# Redesigning a nanobody against a bacterial MIP18 family-like protein

The target was a bacterial MIP18 family-like domain-containing protein.

Target sequence: MKEDYSSLEDRIVSVLKRIYDPEIPVDIYELGLIYDIQVFHEKEVKIVMTLTTSNCPVADSLPIKVKEKVQSIEGIKKVDVILTFDPPWSREFMSEEARLELGML

Starting nanobody, numbered sequentially rather than by an antibody scheme: QVQLVESGGGLVQAGGSLRLSCAASGSISNFFGNGWYRQAPGKQRELVATIISYAPPLYADSVKGRFTISRDNAKNTVYLQMNSLKPEDTAVYYCRHEALRGSEIIDYWGQGTQVTVSS

This is the structural model for those sequences.
């Protein structure tokens, strides 16, 4: 976590919470798809994320949506979204809020 | 250049405990992921535990409730506390750190530390 840009990170997280997985009715942040957010001094943002499965047919569209929504935040100049499946996503990455919403607790 | 140094391995009787440490040399901590993997003779390397910036720790089923991964960002060090050790935990344990360089994910691996659990 990059502590120097915590207020910008909070705004990025707020945007991510409004983006939903196409198959699971939970936003991608609470679902645990975001592995890291790195904010750099020149207002460049890098987001490391995953998908619930590596063979999802929308694998290209979700990272693009993330990039577009985060880049729309005032003050951000560049967003790179890096997709990884290592480690693969796990249900254990879901937040407590997400688990409650899905009735998994 | 980042270099990882594992320590804490050794010989222990079943039911015993060990704590592995993995210290990263370097002036920056831009790692988003840290993990422990193990490889027994004749087997594939397998994930034991991982800790990533924005998620709870993940454990292999075979070690849940017995092993705990933790991270000290100030020391660039990741730990694996191994309790209730079993002979099947015998393996070389490798630490892994994941970082970004540009838009590329770069893996750093340690040399490995032997853990041997006798019955």
């Amino acid at each position: 976590m990059k502590e120097d840009y915590s207020s910008l990170e909070d705004r990025i997280v707020s945007v991510l919470k409004r983006i939903y997985d196409p198959e699971i009715p939970v936003d991608i942040y609470e679902l645990g798809l975001i592995y890291d957010i790195q904010v750099f001094h020149e207002k460049e943002v890098k987001i490391v994320m995953t998908l619930t499965t590596s063979n999802c047919p929308v694998a290209d569209s979700l990272p693009i949506k993330v990039k577009e929504k985060v880049q729309s935040i005032e003050g951000i100049k560049k967003v790179d979204v890096i997709l990884t499946f290592d480690p693969p996503w796990s249900r254990e990455f879901m937040s407590e809020e997400a688990r409650l919403e899905l009735g998994m607790l | 250049q980042v270099q990882l140094v594992e320590s804490g391995g050794g010989l222990v009787q079943a039911g015993g405990s060990l704590r592995l440490s993995c210290a990263a040399s370097g002036s920056i901590s831009n790692f988003f992921g840290n993990g422990w993997y193990r490889q027994a003779p004749g087997k594939q390397r397998e994930l034991v535990a991982t800790i990533i910036s924005y998620a709870p720790p993940l454990y292999a089923d075979s070690v849940k409730g017995r092993f705990t991964i933790s991270r000290d960002n100030a020391k660039n060090t990741v730990y694996l506390q191994m309790n209730s050790l079993k002979p099947e935990d015998t393996a070389v344990y490798y630490c892994r750190h994941e970082a970004l360089r540009g838009s590329e994910i770069i893996d750093y691996w340690g040399q490995g530390t032997q853990v041997t659990v006798s019955s």

All structures and binding outcomes here were computed, and none was measured.

## 1. L100→F/S103→Q

We began in the binder's CDR3, where L100 rested against target K46, V48 and I82, and S103 hydrogen-bonded to target D80. Enlarging both was predicted to weaken binding greatly, so the starting design remained our reference, the best so far. F100 added target Q38 to its contacts, and Q103 kept the hydrogen bond. Nothing visible was lost, so the contacts leave this result unexplained.

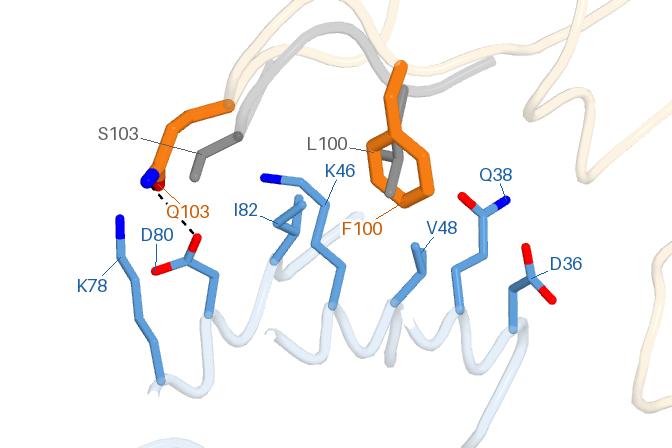
L100→F/S103→Q near target Q38, K46, V48, D80 and I82, with old side chains gray, new ones orange and target residues blue. In every panel, a dashed line is a polar contact in that particular model; the text follows the consensus of the predictions, so the two can differ.

## 2. S53→F/L100→H

In CDR2, binder S53 hydrogen-bonded to target D36; L100 lay on the patch around target V48. This variant was computed to be highly unfavorable. The complex could not be modelled with confidence, so we can only speculate: phenylalanine cannot replace serine's hydroxyl, and polar histidine may suit that patch poorly.

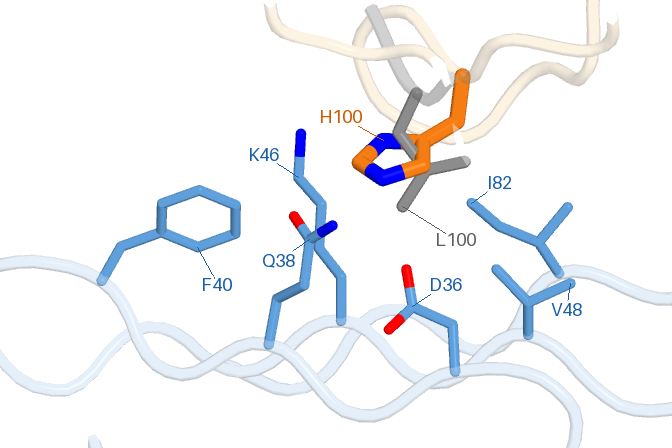
L100→H near target K46, V48 and I82.

## 3. N34→H/A55→T

Binder N34, in CDR1, had no lasting contact with the target, while A55, in CDR2, touched target F93. The two replacements were predicted to strengthen binding, and the variant became the reference. H34 still made no steady contact, but T55 reached target Y35 as well as F93. Threonine's branch may fill the space beside these rings better, although an indirect contribution from H34 is possible.

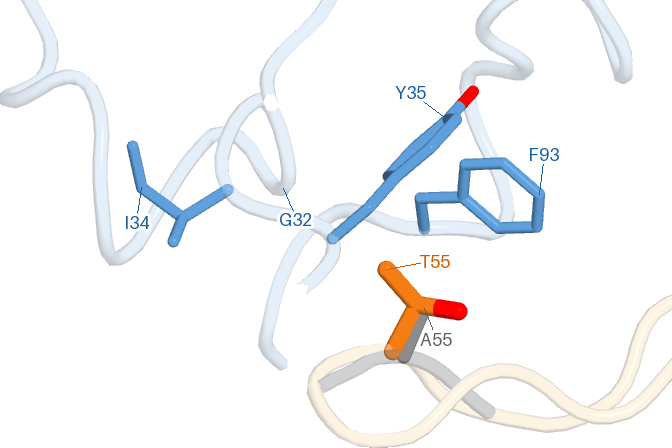
A55→T beside target Y35 and F93.

## 4. F32→K/Y59→D

Binder F32, in CDR1, covered target D36 and V48, and Y59, in CDR2, only grazed target E92. Putting charges at both sites was predicted to weaken binding sharply. K32 scarcely reached D36 and left V48, while D59 brought a negative charge close to E92. Lost nonpolar packing and repulsion could both have contributed.

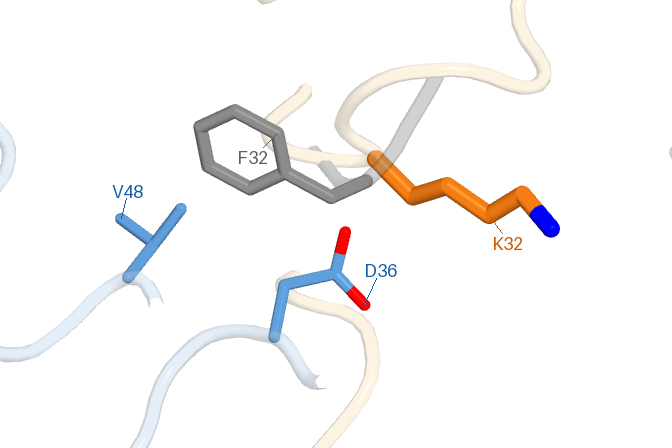
F32→K near target D36 and V48.

## 5. Y54→R/T55→G

Binder Y54 was a hub in CDR2. It hydrogen-bonded to target E9, lay against Y29, Y35, D36 and I37, and paired backbones with Y35. Its neighbor T55 touched target Y35 and F93. Predicted binding hardly changed, and the reference stayed. R54 kept the backbone pairing, formed a salt bridge with E9 and hydrogen-bonded to Y29, perhaps offsetting the contacts that G55 lost.

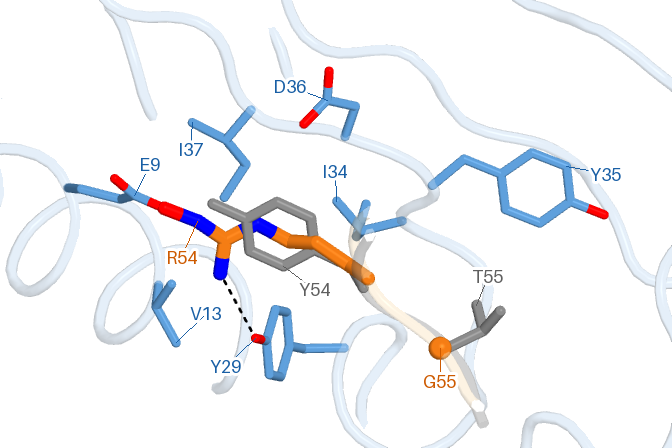
Y54→R/T55→G among target E9, Y29, Y35, D36 and I37.

## 6. I52→F/Y54→I

Here the Y54 hub was replaced together with binder I52, which sat against target Y35, P87 and F93 from the same loop. The combination was computed to be unfavorable. F52 lost F93, and I54 lost both its link to E9 and its backbone bond with Y35, though binder S53 gained a bond to that backbone. Short, branched isoleucine may be unable to span the site toward E9.

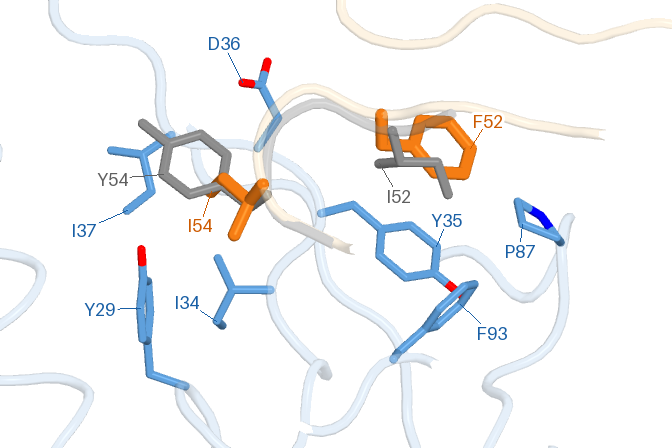
I52→F/Y54→I near target Y29, Y35, I37, P87 and F93.

## 7. N30→R/E98→Q

Binder N30, in CDR1, made a backbone hydrogen bond to target Q38. E98, in CDR3, sat at the fringe of target D86 and P87. This pair was predicted to strengthen binding and gave us a new reference. R30 leaned against Q38, and Q98 hydrogen-bonded to the backbone of D86. Swapping an acid for an amide plausibly relieved repulsion and supplied a donor, though R30 may share the credit.

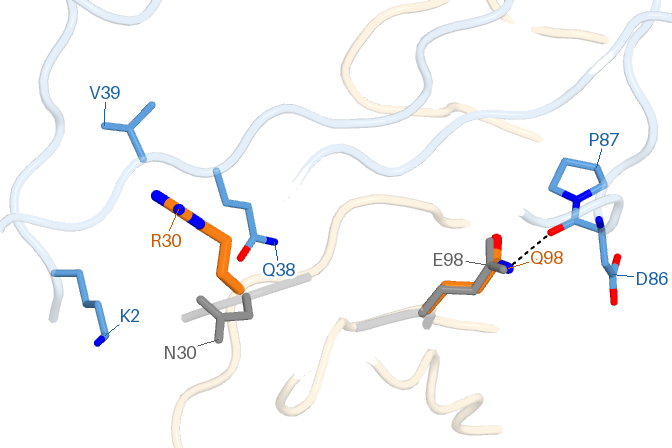
N30→R/E98→Q near target Q38, D86 and P87.

## 8. T55→I/L100→M

In this reference, binder T55 touched target G32, Y35 and F93, and L100 touched Q38, K46, V48 and I82. The computed effect of replacing both was unfavorable. Each new residue kept the same partners, so the cause is unclear. Elsewhere, binder S103 lost its bond to target D80, I52 left F93, and binder D61 approached target E92, suggesting a less comfortable fit.

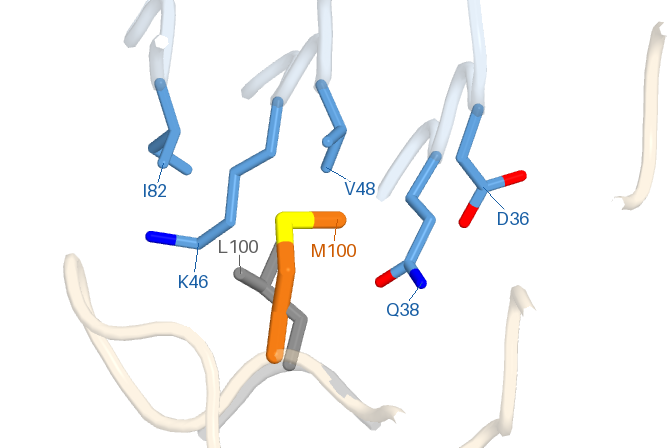
L100→M against target Q38, K46, V48 and I82.

## 9. R30→T/I52→M

Binder R30 rested on target Q38, and I52 on target Y35, P87 and F93. These replacements were predicted to strengthen binding, and both were carried into the next reference. T30 restored the backbone hydrogen bond to Q38. M52 gave up F93, but binder S53 now paired backbones with Y35 and nestled against D36, while Y54 settled onto E9. Flexible methionine may have let CDR2 sit closer to the target's strand.

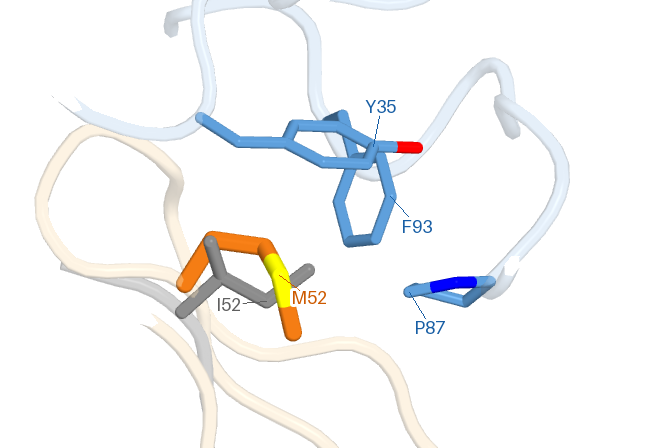
I52→M near target Y35, P87 and F93.

## 10. T55→G/Q98→F

Binder T55 contacted target Y35 and F93, and Q98 bonded to the backbone of target D86. For this variant, the prediction was much weaker binding. G55 was almost out of contact, F98 lay on D86 and P87 without the hydrogen bond, and binder Y54 lost its backbone pairing. Glycine had been tolerated in variant 5, so F98 is a suspect, but R54 may have compensated there.

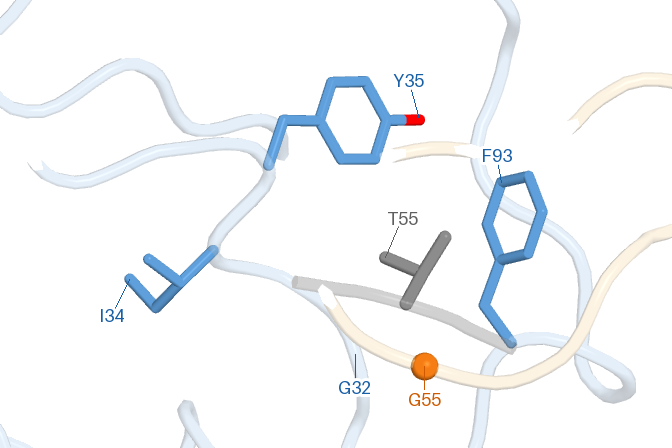
T55→G near target Y35 and F93.

## 11. G102→F/D107→L

In CDR3, binder G102 brushed target K46, and D107 lay near the similarly charged target D86. The pair was computed to be roughly neutral, leaving the reference in place. F102 and L107 made only glancing contacts, although binder S103 gained a hydrogen bond to K46. Both positions seem peripheral, so removing an acid need not help everywhere.

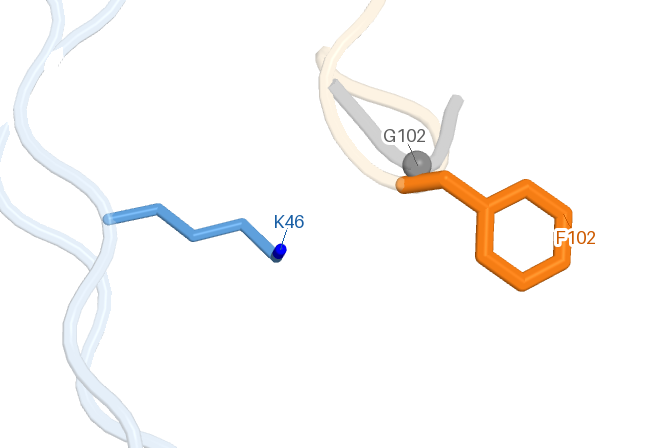
G102→F beside target K46.

## 12. S29→D/Y54→F

Binder S29, in CDR1, skimmed target M1 and K2, while the hydroxyl of Y54 bonded to target E9. Neither gain nor loss was predicted. D29 found no steady partner, and F54 kept the packing and backbone pairing without the bond to E9. The ring therefore appeared to matter more than its hydroxyl.

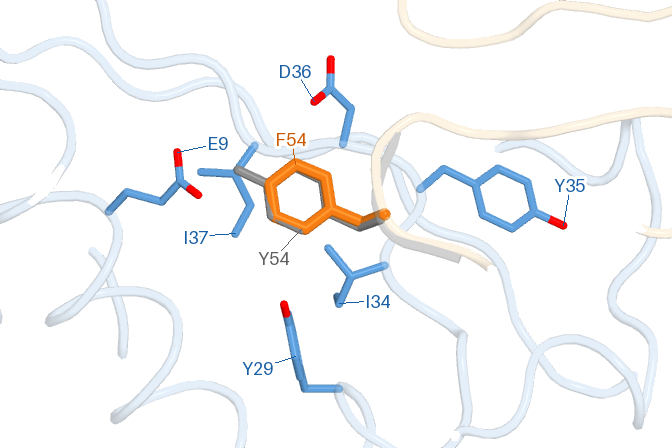
Y54→F among target E9, Y29, Y35, D36 and I37.

## 13. F32→I/I105→V

Binder F32 covered target D36 and V48, and I105, in CDR3, lay on target I82 and T84. With smaller nonpolar residues at both, predicted binding stayed about level. I32 kept both partners, whereas V105 barely reached its own. Position 32 apparently did not need an aromatic ring, and position 105 seemed to tolerate trimming.

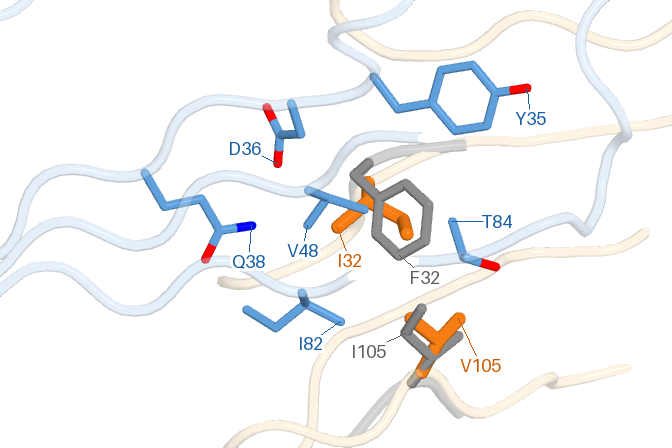
F32→I/I105→V near target D36, V48, I82 and T84.

## 14. F32→A/R96→V

Next, binder F32 was taken from its place on target D36 and V48, along with R96, the CDR3 residue salt-bridged to target D86. This was computed to be strongly unfavorable. A32 offered only a backbone hydrogen bond to D36, V96 lost contact, and binder S53 and Y54 both lost their backbone pairing with Y35. Either replacement could have loosened the interface.

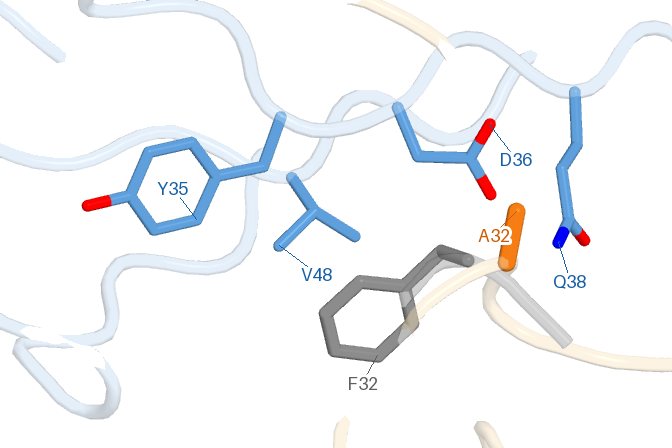
F32→A near target D36 and V48.

## 15. T30→A/P57→T

Binder T30 both touched and backbone-bonded to target Q38, while P57, in CDR2, hardly met target E92. The variant was predicted to weaken binding. A30 kept the bond but lost the packing, and T57 had no steady contact. Binder S53 and Y54 again came unpaired from Y35, so the rigid proline may have been shaping the loop, though we cannot separate the two effects.

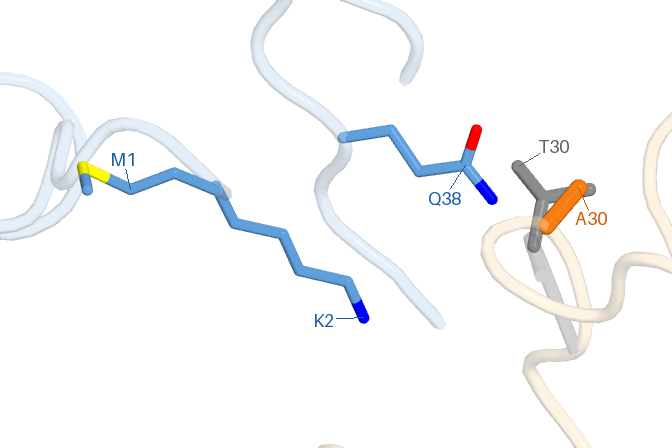
T30→A near target M1, K2 and Q38.

## 16. F32→H/L100→R

Binder F32 and L100 both touched target V48, with F32 also on D36 and L100 on K46 and I82. A large loss of binding was predicted. H32 kept its partners, but R100 left K46 and V48 and bonded to the backbones of target I47 and D80. Binder S103 lost its bond to D80. The new polar contacts probably could not repay reduced nonpolar cover over V48.

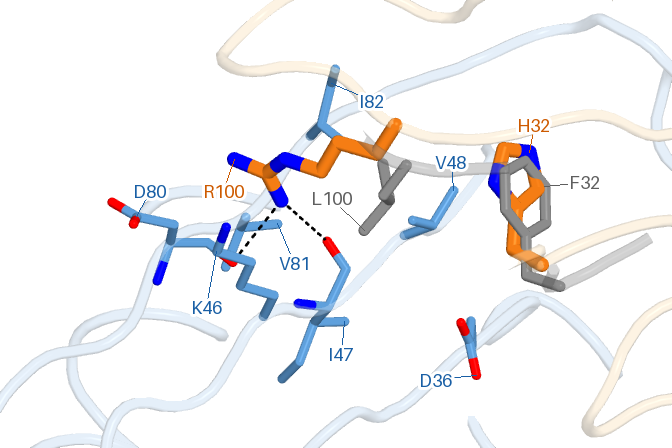
F32→H/L100→R near target D36, K46, I47, V48, D80 and I82.

## 17. S29→Y/S103→V

Binder S29 lay at the edge of target M1 and K2, and S103 hydrogen-bonded to target D80. The computed effect was negligible. Y29 on the binder made no lasting contact, and V103 simply rested against D80. That hydrogen bond thus looked dispensable, making its loss a poor explanation for earlier setbacks.

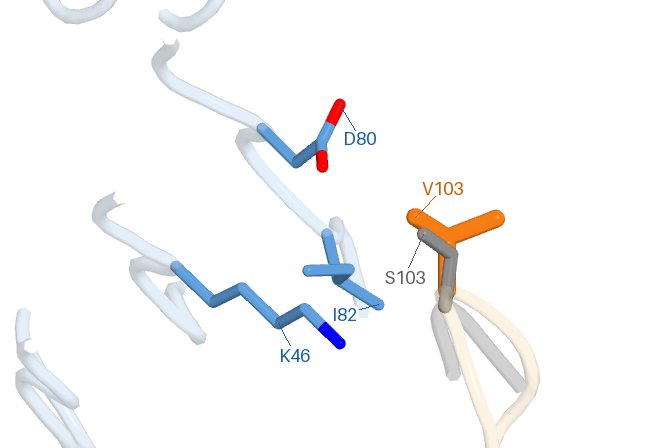
S103→V near target K46, D80 and I82.

## 18. F31→V/L100→Y

Binder F31, in CDR1, just brushed target D36, while L100 occupied the patch of target K46, V48 and I82. Binding was predicted to remain much the same. V31 lost contact, and Y100 kept the patch, reached Q38 and hydrogen-bonded to D36, while binder T30 lost its bond to Q38. A ring could apparently fit here, so bulk at position 100 alone is unlikely to explain variant 1.

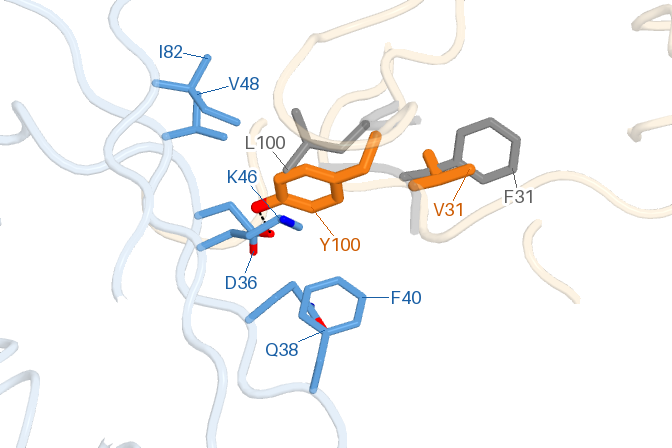
F31→V/L100→Y near target D36, Q38, K46, V48 and I82.

## 19. T30→R/S103→T

Binder T30 held target Q38 through packing and a backbone bond, and S103 bonded to target D80. The outcome was computed to be neutral, and the reference stood. R30 stayed on Q38 and bonded to the backbone of target V39, while T103 touched D80 without a hydrogen bond. Arginine's adequacy here hints that M52 drove the gain in variant 9, without proving it.

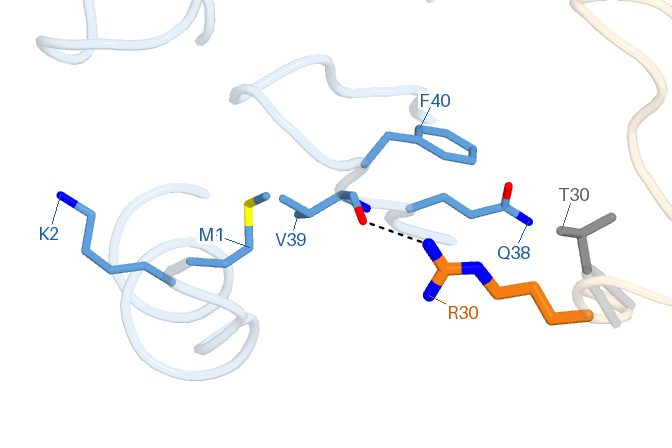
T30→R near target Q38 and V39.

## What this target wants

The best design was variant 9, carrying N30→T/N34→H/I52→M/A55→T/E98→Q relative to the start. It was predicted to bind much more strongly than the starting nanobody, with a confidently modelled interface.

Final sequence: QVQLVESGGGLVQAGGSLRLSCAASGSISTFFGHGWYRQAPGKQRELVATIMSYTPPLYADSVKGRFTISRDNAKNTVYLQMNSLKPEDTAVYYCRHQALRGSEIIDYWGQGTQVTVSS

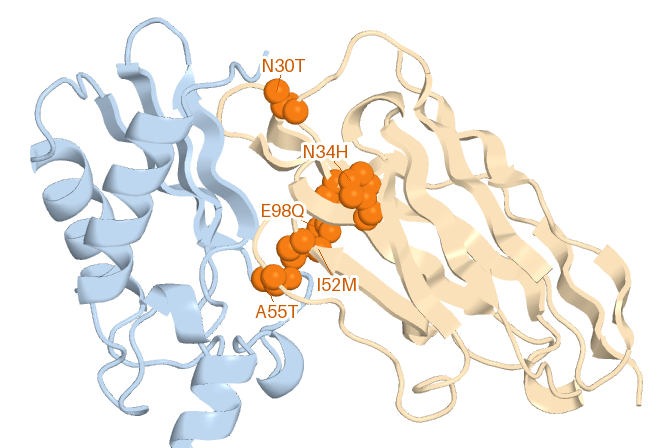
The final complex, with the target pale blue, the binder pale orange and side chains that differ from the start as orange spheres.

Because replacements always came in pairs, single-position preferences remain inferences. The predictions favored a CDR2 laid along the target's strand, with binder S53 and Y54 paired to the backbone of Y35. Position 54 suited an aromatic ring or an arginine long enough to reach target E9. Around it, they favored flexible M52 against target Y35 and P87, small branched T55 against Y35 and F93, and keeping P57. Binder P56 and L58 on target F93, and the salt bridge from binder K64 to target E92, were never varied.

Over target V48 and I82, the predictions favored substantial, largely nonpolar side chains: phenylalanine or isoleucine at binder position 32, and leucine or tyrosine at 100. Beside target D86, they favored keeping R96 and placing a neutral hydrogen-bond donor at 98. Threonine or arginine served at 30, against target Q38, while binder positions 29, 31, 102, 105 and 107 tolerated the changes tried, and 103 accepted valine or threonine.

The predictions argued against charged or histidine side chains at 32 and 100, alanine at 32, phenylalanine at 53 or 98, and an added acid near target E92. Extra contacts alone did not ensure stronger predicted binding.